Scientist: The starting design is a 72-residue minibinder against the sulfur carrier protein ThiS from Streptomycetaceae.

Target: MTTTPLSVSVSLNGEVRDVAPGTTLGALVATLTTAHSGVAAALNETVVPRTRWSSTALGAGDRVEVLTAVQGG

Starting design: SSEDYEFLARAFLRMLAGGPKAARREPRELARKFNRYGIKLDPDELEKMSDADIVDAFLYALEEYREKLLAQ

Co-folded model of the target and the binder:
Amino acid sequence: MTTTPLSVSVSLNGEVRDVAPGTTLGALVATLTTAHSGVAAALNETVVPRTRWSSTALGAGDRVEVLTAVQGG
Amino acid sequence: SSEDYEFLARAFLRMLAGGPKAARREPRELARKFNRYGIKLDPDELEKMSDADIVDAFLYALEEYREKLLAQ
Repeated sequence: MTTTPLSVSVSLNGEVRDVAPGTTLGALVATLTTAHSGVAAALNETVVPRTRWSSTALGAGDRVEVLTAVQGG
Repeated sequence: SSEDYEFLARAFLRMLAGGPKAARREPRELARKFNRYGIKLDPDELEKMSDADIVDAFLYALEEYREKLLAQ
């Protein structure tokens, strides 16, 4: 049995979000949008390309920004 | 350089966070910035694209630039 925290806390667009250990950036983005285009994701103010979303694991204290082309609409 | 990448990426994120009207005005100017770093983005073609396609064009350009830096 591994002793793993039940969750890790990250910030998503300025809101604290608890996610399972090992949660990827791609999994977190999928909770906000299913759009195939026009979506930018940044981790700690660094843009992460879509090709790296599934290999980018989130850690405690990470700041995630998910921005879409249609803000406000 | 990695500093140039970070500068361009921050400029892109600022444009996207600034809202729809800023996005229309800033994409042409941002494309000209990218051109100074050897990244060919045509401001007139961007003006014809949807907002989603504009975002994807810049994301692709940033990724391509980063990959060239890493391949050196």

How does it sit?

Colleague: The structures and outcomes here are all computed predictions, not measurements. From binder helix 1, Phe12, Leu13 and Leu16 cover a hydrophobic patch formed by the target's Ala40, Ala42, Val47 and Leu67. Binder Tyr5 hydrogen-bonds to the backbone of target Val47, and binder Arg10 forms a salt bridge with target Glu45.

Along helix 4, binder Ala52, Val55, Asp56, Leu59 and Glu63 lie across the target's Ser37, Gly38, Ala69, Ala40 and Pro49. Binder Arg66 sits near another positive charge, target Arg52.

Scientist: What does D51N/R66Y do in helix 4?

Colleague: The prediction is about level, so the starting design remains the running best. Binder Tyr66 rests on target Pro49 and removes the like-charge pairing with Arg52, while Asn51 only grazes target Ala69, as the aspartate does. Other binder residues pick up contacts with target Val47 and Arg50, yet these bring no net gain.

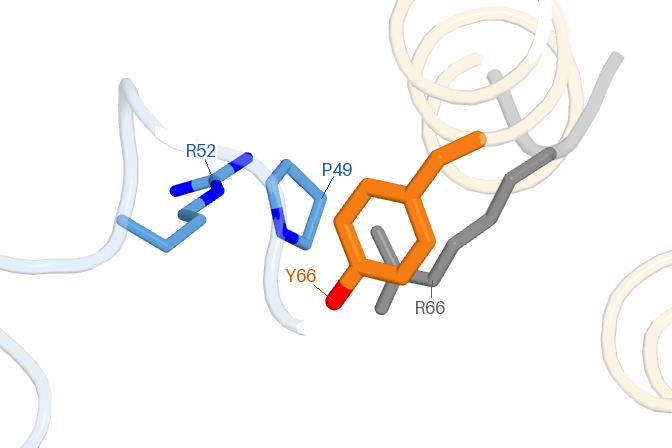
R66Y beside target Pro49 and Arg52, with the old side chain gray, the new one orange and the target's residues blue. The close-ups each come from a single predicted structure, whose polar contacts are dashed; only those that persist from model to model count as bonds in the text.

Scientist: And D51A alone?

Colleague: It makes no appreciable difference to the model, and is not kept. Aspartate and alanine both just brush target Ala69, which suggests that the carboxylate contributes little here.

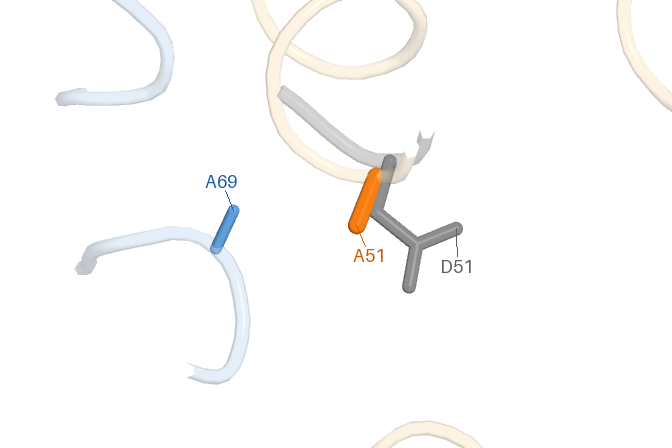
D51A with target Ala69.

Scientist: What about A9S, in helix 1?

Colleague: The modelled interface improves, making this variant the running best. Binder Ala9 hardly reaches target Val47, whereas serine fits against Thr46 and Val47 and hydrogen-bonds to the Val47 backbone. Binder Phe12 and Leu62 also gain contact with Val47, and binder Leu13 with target Glu45. A small hydroxyl group seems able to satisfy the loop's exposed backbone while letting the helix sit close.

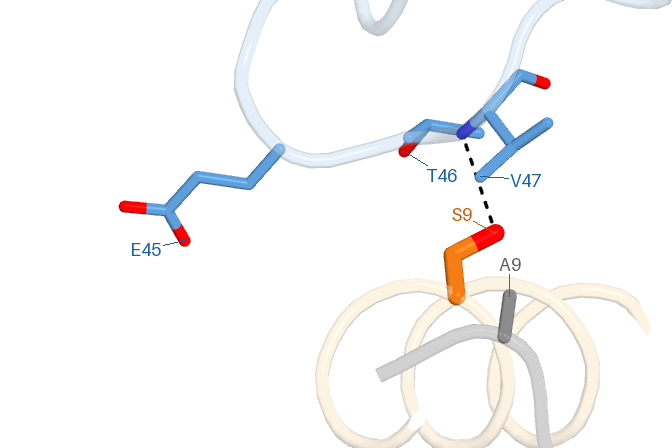
A9S beside target Glu45, Thr46 and Val47.

Scientist: How does V55Q fare, in helix 4?

Colleague: It comes out far behind in the prediction. Binder Val55 nestles against target Gly38 and Ala69, and with glutamine the model cannot place the binder reliably. Such small target residues allow a close approach, probably leaving little room for a longer, polar side chain.

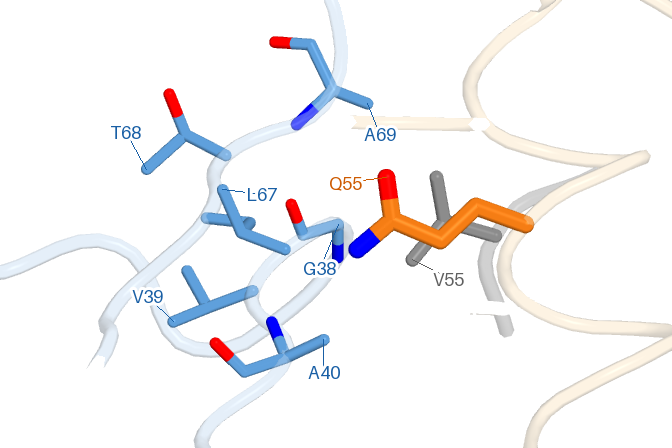
V55Q among target Gly38, Val39, Ala40, Leu67, Thr68 and Ala69.

Scientist: And E6L/L13N, both in helix 1?

Colleague: By the model, this variant is much less likely to bind, and its pose is uncertain. In the running best, binder Leu13 lies against target Ala42, Glu45, Val47 and Leu67, while binder Glu6 merely skims Glu45 and Thr46. Putting an amide into that largely hydrophobic patch is the likelier cause, though the edits are not separated.

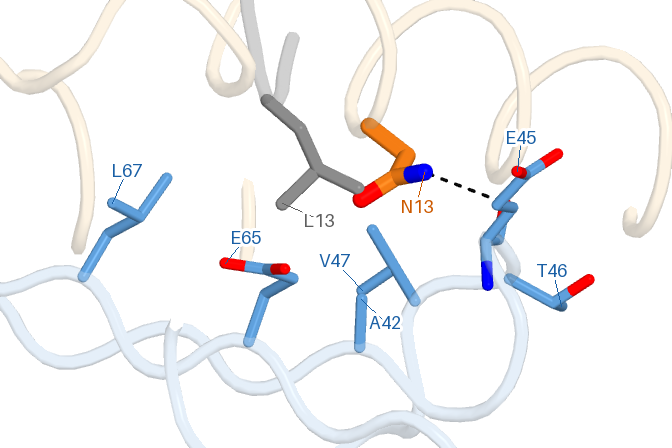
L13N with target residues including Ala42, Glu45, Val47 and Leu67.

Scientist: What happens with L59I, in helix 4?

Colleague: Predicted binding is essentially unchanged, and leucine stays. Isoleucine keeps the contact with target Ala40 and adds Val47 and Pro49, but binder Ser9 loses its packing against Val47. The change in branching appears to redistribute contact without improving the fit.

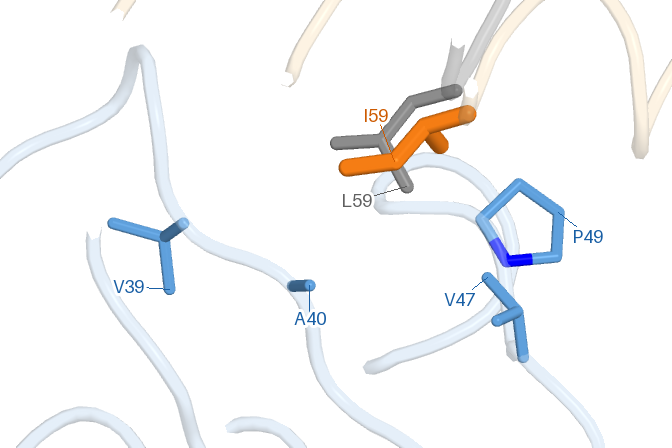
L59I near target Val39, Ala40, Val47 and Pro49.

Scientist: And Y5L, early in helix 1?

Colleague: That is expected to reduce affinity. Binder Tyr5 leans on target Thr46 and hydrogen-bonds to the Val47 backbone, while the shorter, nonpolar leucine makes no lasting contact. Binder Ser9 also loses its hydrogen bond and its contact with Thr46, and binder Arg10 its packing against target Glu45. Tyrosine may therefore steady this whole stretch of helix.

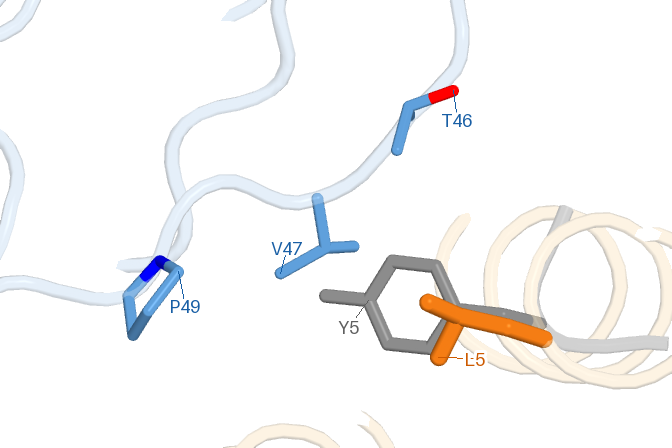
Y5L alongside target Thr46, Val47 and Pro49.

Scientist: What does D56N do, in helix 4?

Colleague: The modelled interface deteriorates. Both side chains touch target Ser37 and hydrogen-bond to the Gly38 backbone, so the contacts do not explain it. The lost charge may matter, since binder Asp56 pairs with target Arg50 in the D51N/R66Y variant, but that is an inference.

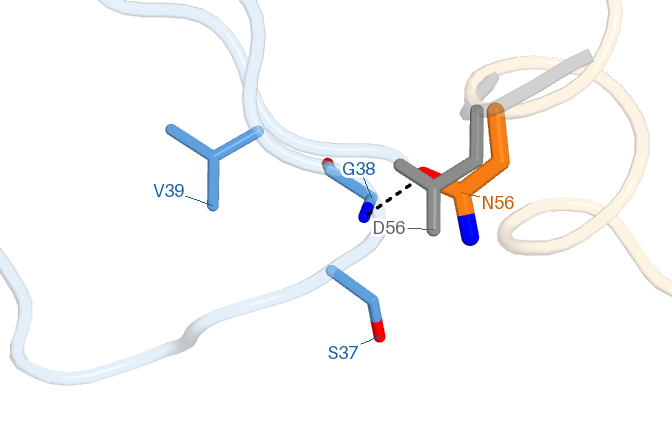
D56N next to target Ser37, Gly38 and Val39.

Scientist: How about E6R/R66Y, spanning helices 1 and 4?

Colleague: It comes out ahead in the prediction, and both edits join A9S in the running best. Binder Glu6 sits at the fringe of target Glu45, an acid beside an acid, whereas Arg6 forms a salt bridge with it. Binder Tyr66 lies against target Pro49 and Arg52, replacing a potentially repulsive arginine. Binder Tyr5 also gains packing against target Val47, and binder Glu63 a hydrogen bond to the backbone of target Arg50.

Both edits plausibly improve the charge match. R66Y gives no gain when paired with D51N, which hints at a role for Arg6, but neither edit appears alone.

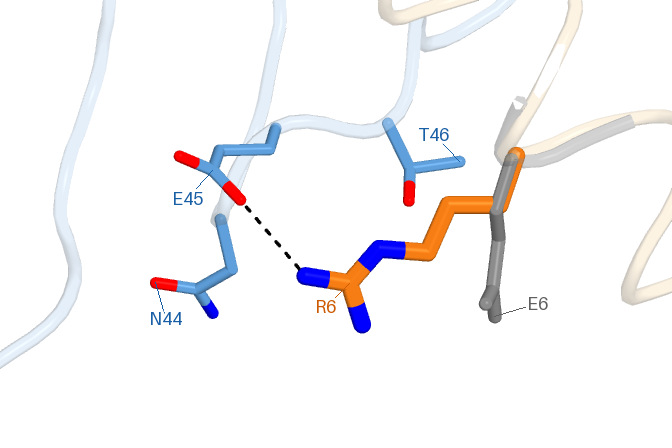
E6R beside target Asn44, Glu45 and Thr46.

Scientist: What about A23I, in helix 2?

Colleague: This edit is expected to enhance affinity, and is carried into the running best. Binder Ala23 has no consistent contact with the target, but isoleucine reaches target Ala69. The larger hydrophobic side chain probably extends the buried surface next to where binder Val55 sits.

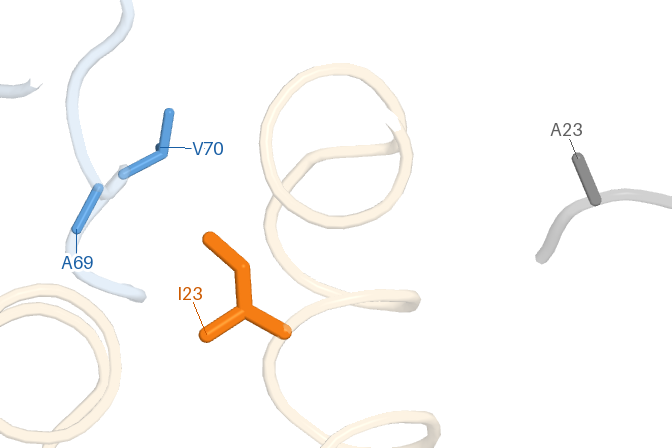
A23I with target Ala69 and Val70, the old binder laid onto the new pose.

Scientist: And F12R, in helix 1?

Colleague: The prediction puts it far behind, with no dependable placement of the binder. The ring of binder Phe12 covers target Ala40 and Val47. Arginine would bring a charge onto side chains that cannot compensate for its loss of water, which likely accounts for the drop.

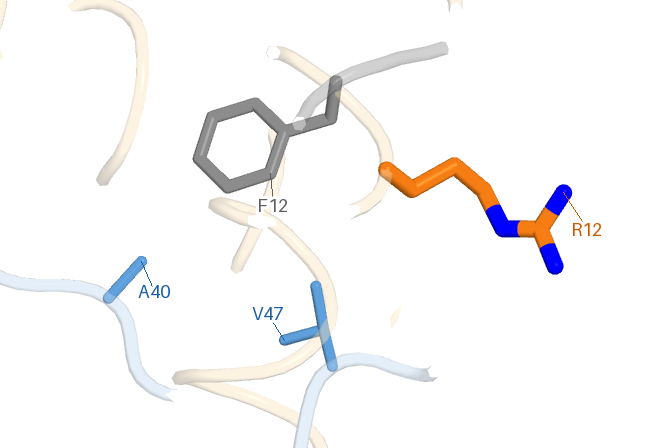
F12R with target Ala40 and Val47, the variant laid onto the earlier design's pose.

Scientist: What comes of R10P/E63T, in helices 1 and 4?

Colleague: Binding becomes far less likely, by the model, and no trustworthy pose emerges. In the running best, binder Arg10 forms a salt bridge with target Glu45. Binder Glu63 touches target Pro49 and engages Arg50 through both a salt bridge and a hydrogen bond to its backbone. Proline removes a charge and tends to disrupt helices, while threonine is neutral and shorter than glutamate. Either edit, or both, could be responsible.

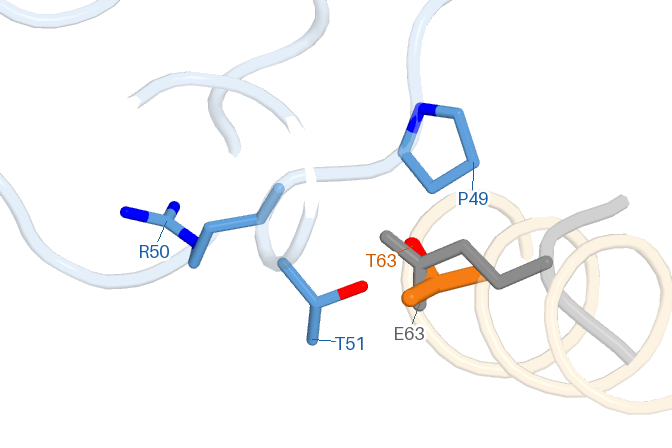
E63T near target Pro49, Arg50 and Thr51.

Scientist: How does Y5W compare?

Colleague: The modelled interface deteriorates sharply. Tryptophan still lies against target Thr46 and Val47, but the tyrosine's hydrogen bond to the Val47 backbone is gone. Taken with Y5L, this suggests that hydrophobic bulk is not enough, and that the position needs the hydroxyl held where tyrosine holds it.

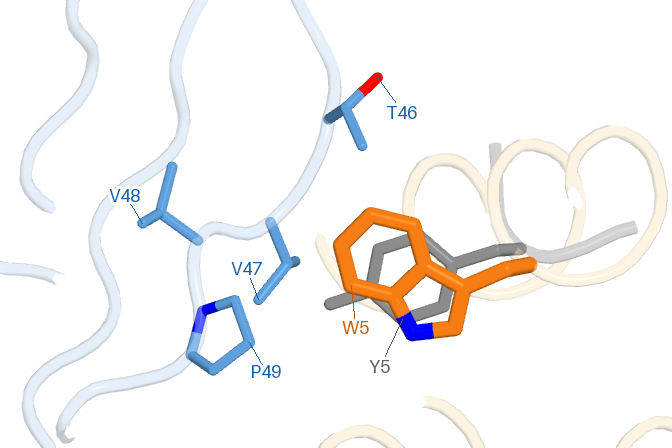
Y5W alongside target Thr46, Val47, Val48 and Pro49.

Scientist: And L62E, in helix 4?

Colleague: A large loss of affinity is predicted, and the model no longer settles on a pose. Binder Leu62 helps enclose target Val47, together with binder Phe12 and Leu13. A carboxylate would presumably be costly to bury in that nonpolar cluster.

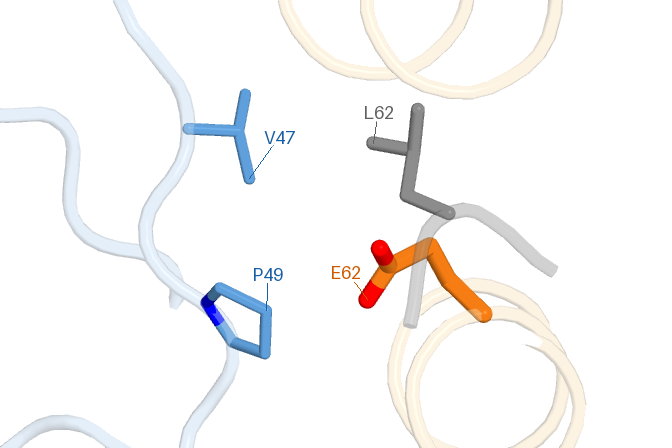
L62E with target Val47 and Pro49.

Scientist: What does S9Q do, in helix 1?

Colleague: It falls far behind the running best in the prediction. Glutamine preserves serine's contacts with target Thr46 and Val47, including the backbone hydrogen bond. However, binder Tyr5, a helical turn away, loses its packing against both residues and its own hydrogen bond. The longer side chain seems to keep its place by displacing its neighbour.

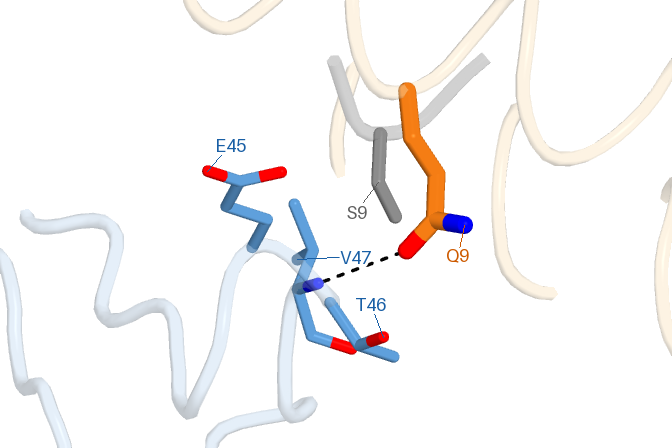
S9Q beside target Glu45, Thr46 and Val47.

Scientist: What about Y60K, in helix 4?

Colleague: The model makes this variant less likely to bind. Binder Tyr60 only brushes target Arg50, and lysine finds no stable contact. Yet Arg50 loses its salt bridge with binder Asp56, its packing with binder Leu59 and its backbone hydrogen bond with binder Glu63. A new positive charge nearby may push the arginine away from those partners.

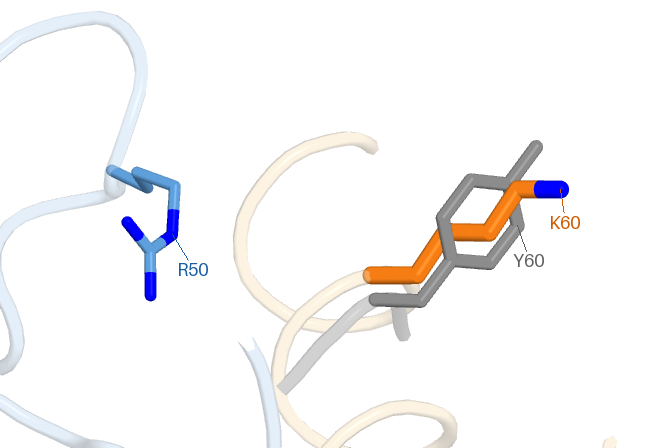
Y60K with target Arg50.

Scientist: And D51N by itself?

Colleague: The modelled interface improves, and this variant becomes the running best. Binder residue 51 still only grazes target Ala69, so its own contacts offer no explanation. The gain in contact is a distant hydrogen bond from binder Arg6 to the backbone of target Asn44. D51A and D51N/R66Y are both level on the starting design, which lacks Arg6, so the benefit may depend on the other edits now present.

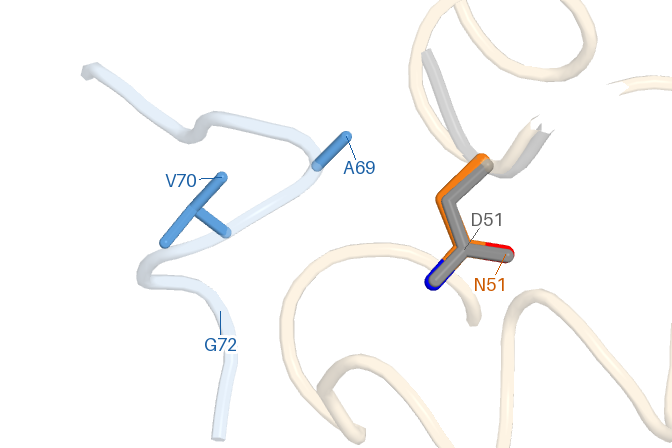
D51N near target Ala69, Val70 and Gly72.

Scientist: Which design is best overall?

Colleague: The one carrying E6R/A9S/A23I/D51N/R66Y. It comes out far ahead of the starting design in the prediction, with a confidently modelled interface.

Final design: SSEDYRFLSRAFLRMLAGGPKAIRREPRELARKFNRYGIKLDPDELEKMSNADIVDAFLYALEEYYEKLLAQ

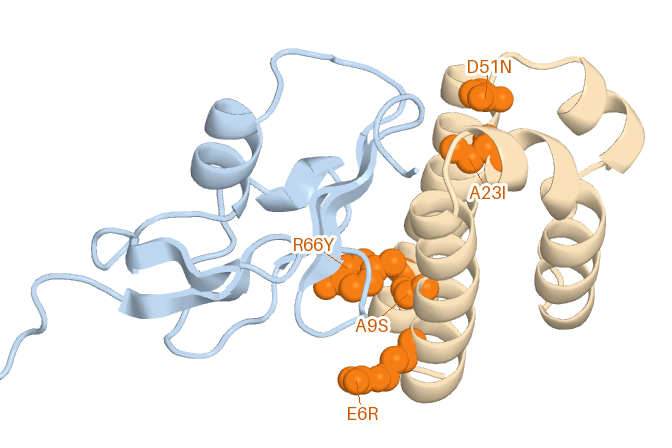
The whole final complex, with the target pale blue, the binder pale orange and the side chains that differ from the start as orange spheres.

Scientist: So what does this target want from a binder?

Colleague: The predictions favor a hydrophobic centre. Binder Phe12, Leu13, Leu16, Leu59 and Leu62 cover the target's Ala40, Ala42, Val47 and Leu67, with isoleucine tolerated at position 59. Binder Val55 and Ile23 extend that cover to target Ala69. The backbone of target Val47 is best served by hydrogen bonds from a tyrosine at binder position 5 and a small serine at position 9.

Around that centre, they favor complementary charges: binder Arg6 and Arg10 facing target Glu45, binder Asp56 and Glu63 facing target Arg50, and binder Glu67 facing target Arg52. A neutral ring at binder position 66 fits against target Pro49 and Arg52, and asparagine at binder position 51 helps in the final setting.

The things to avoid, by the model, are charged or polar side chains in the hydrophobic centre, loss of the acid at position 56, a positive charge near target Arg50, and any edit that costs binder Tyr5 its hydrogen bond, even when the edited residue keeps its own contacts.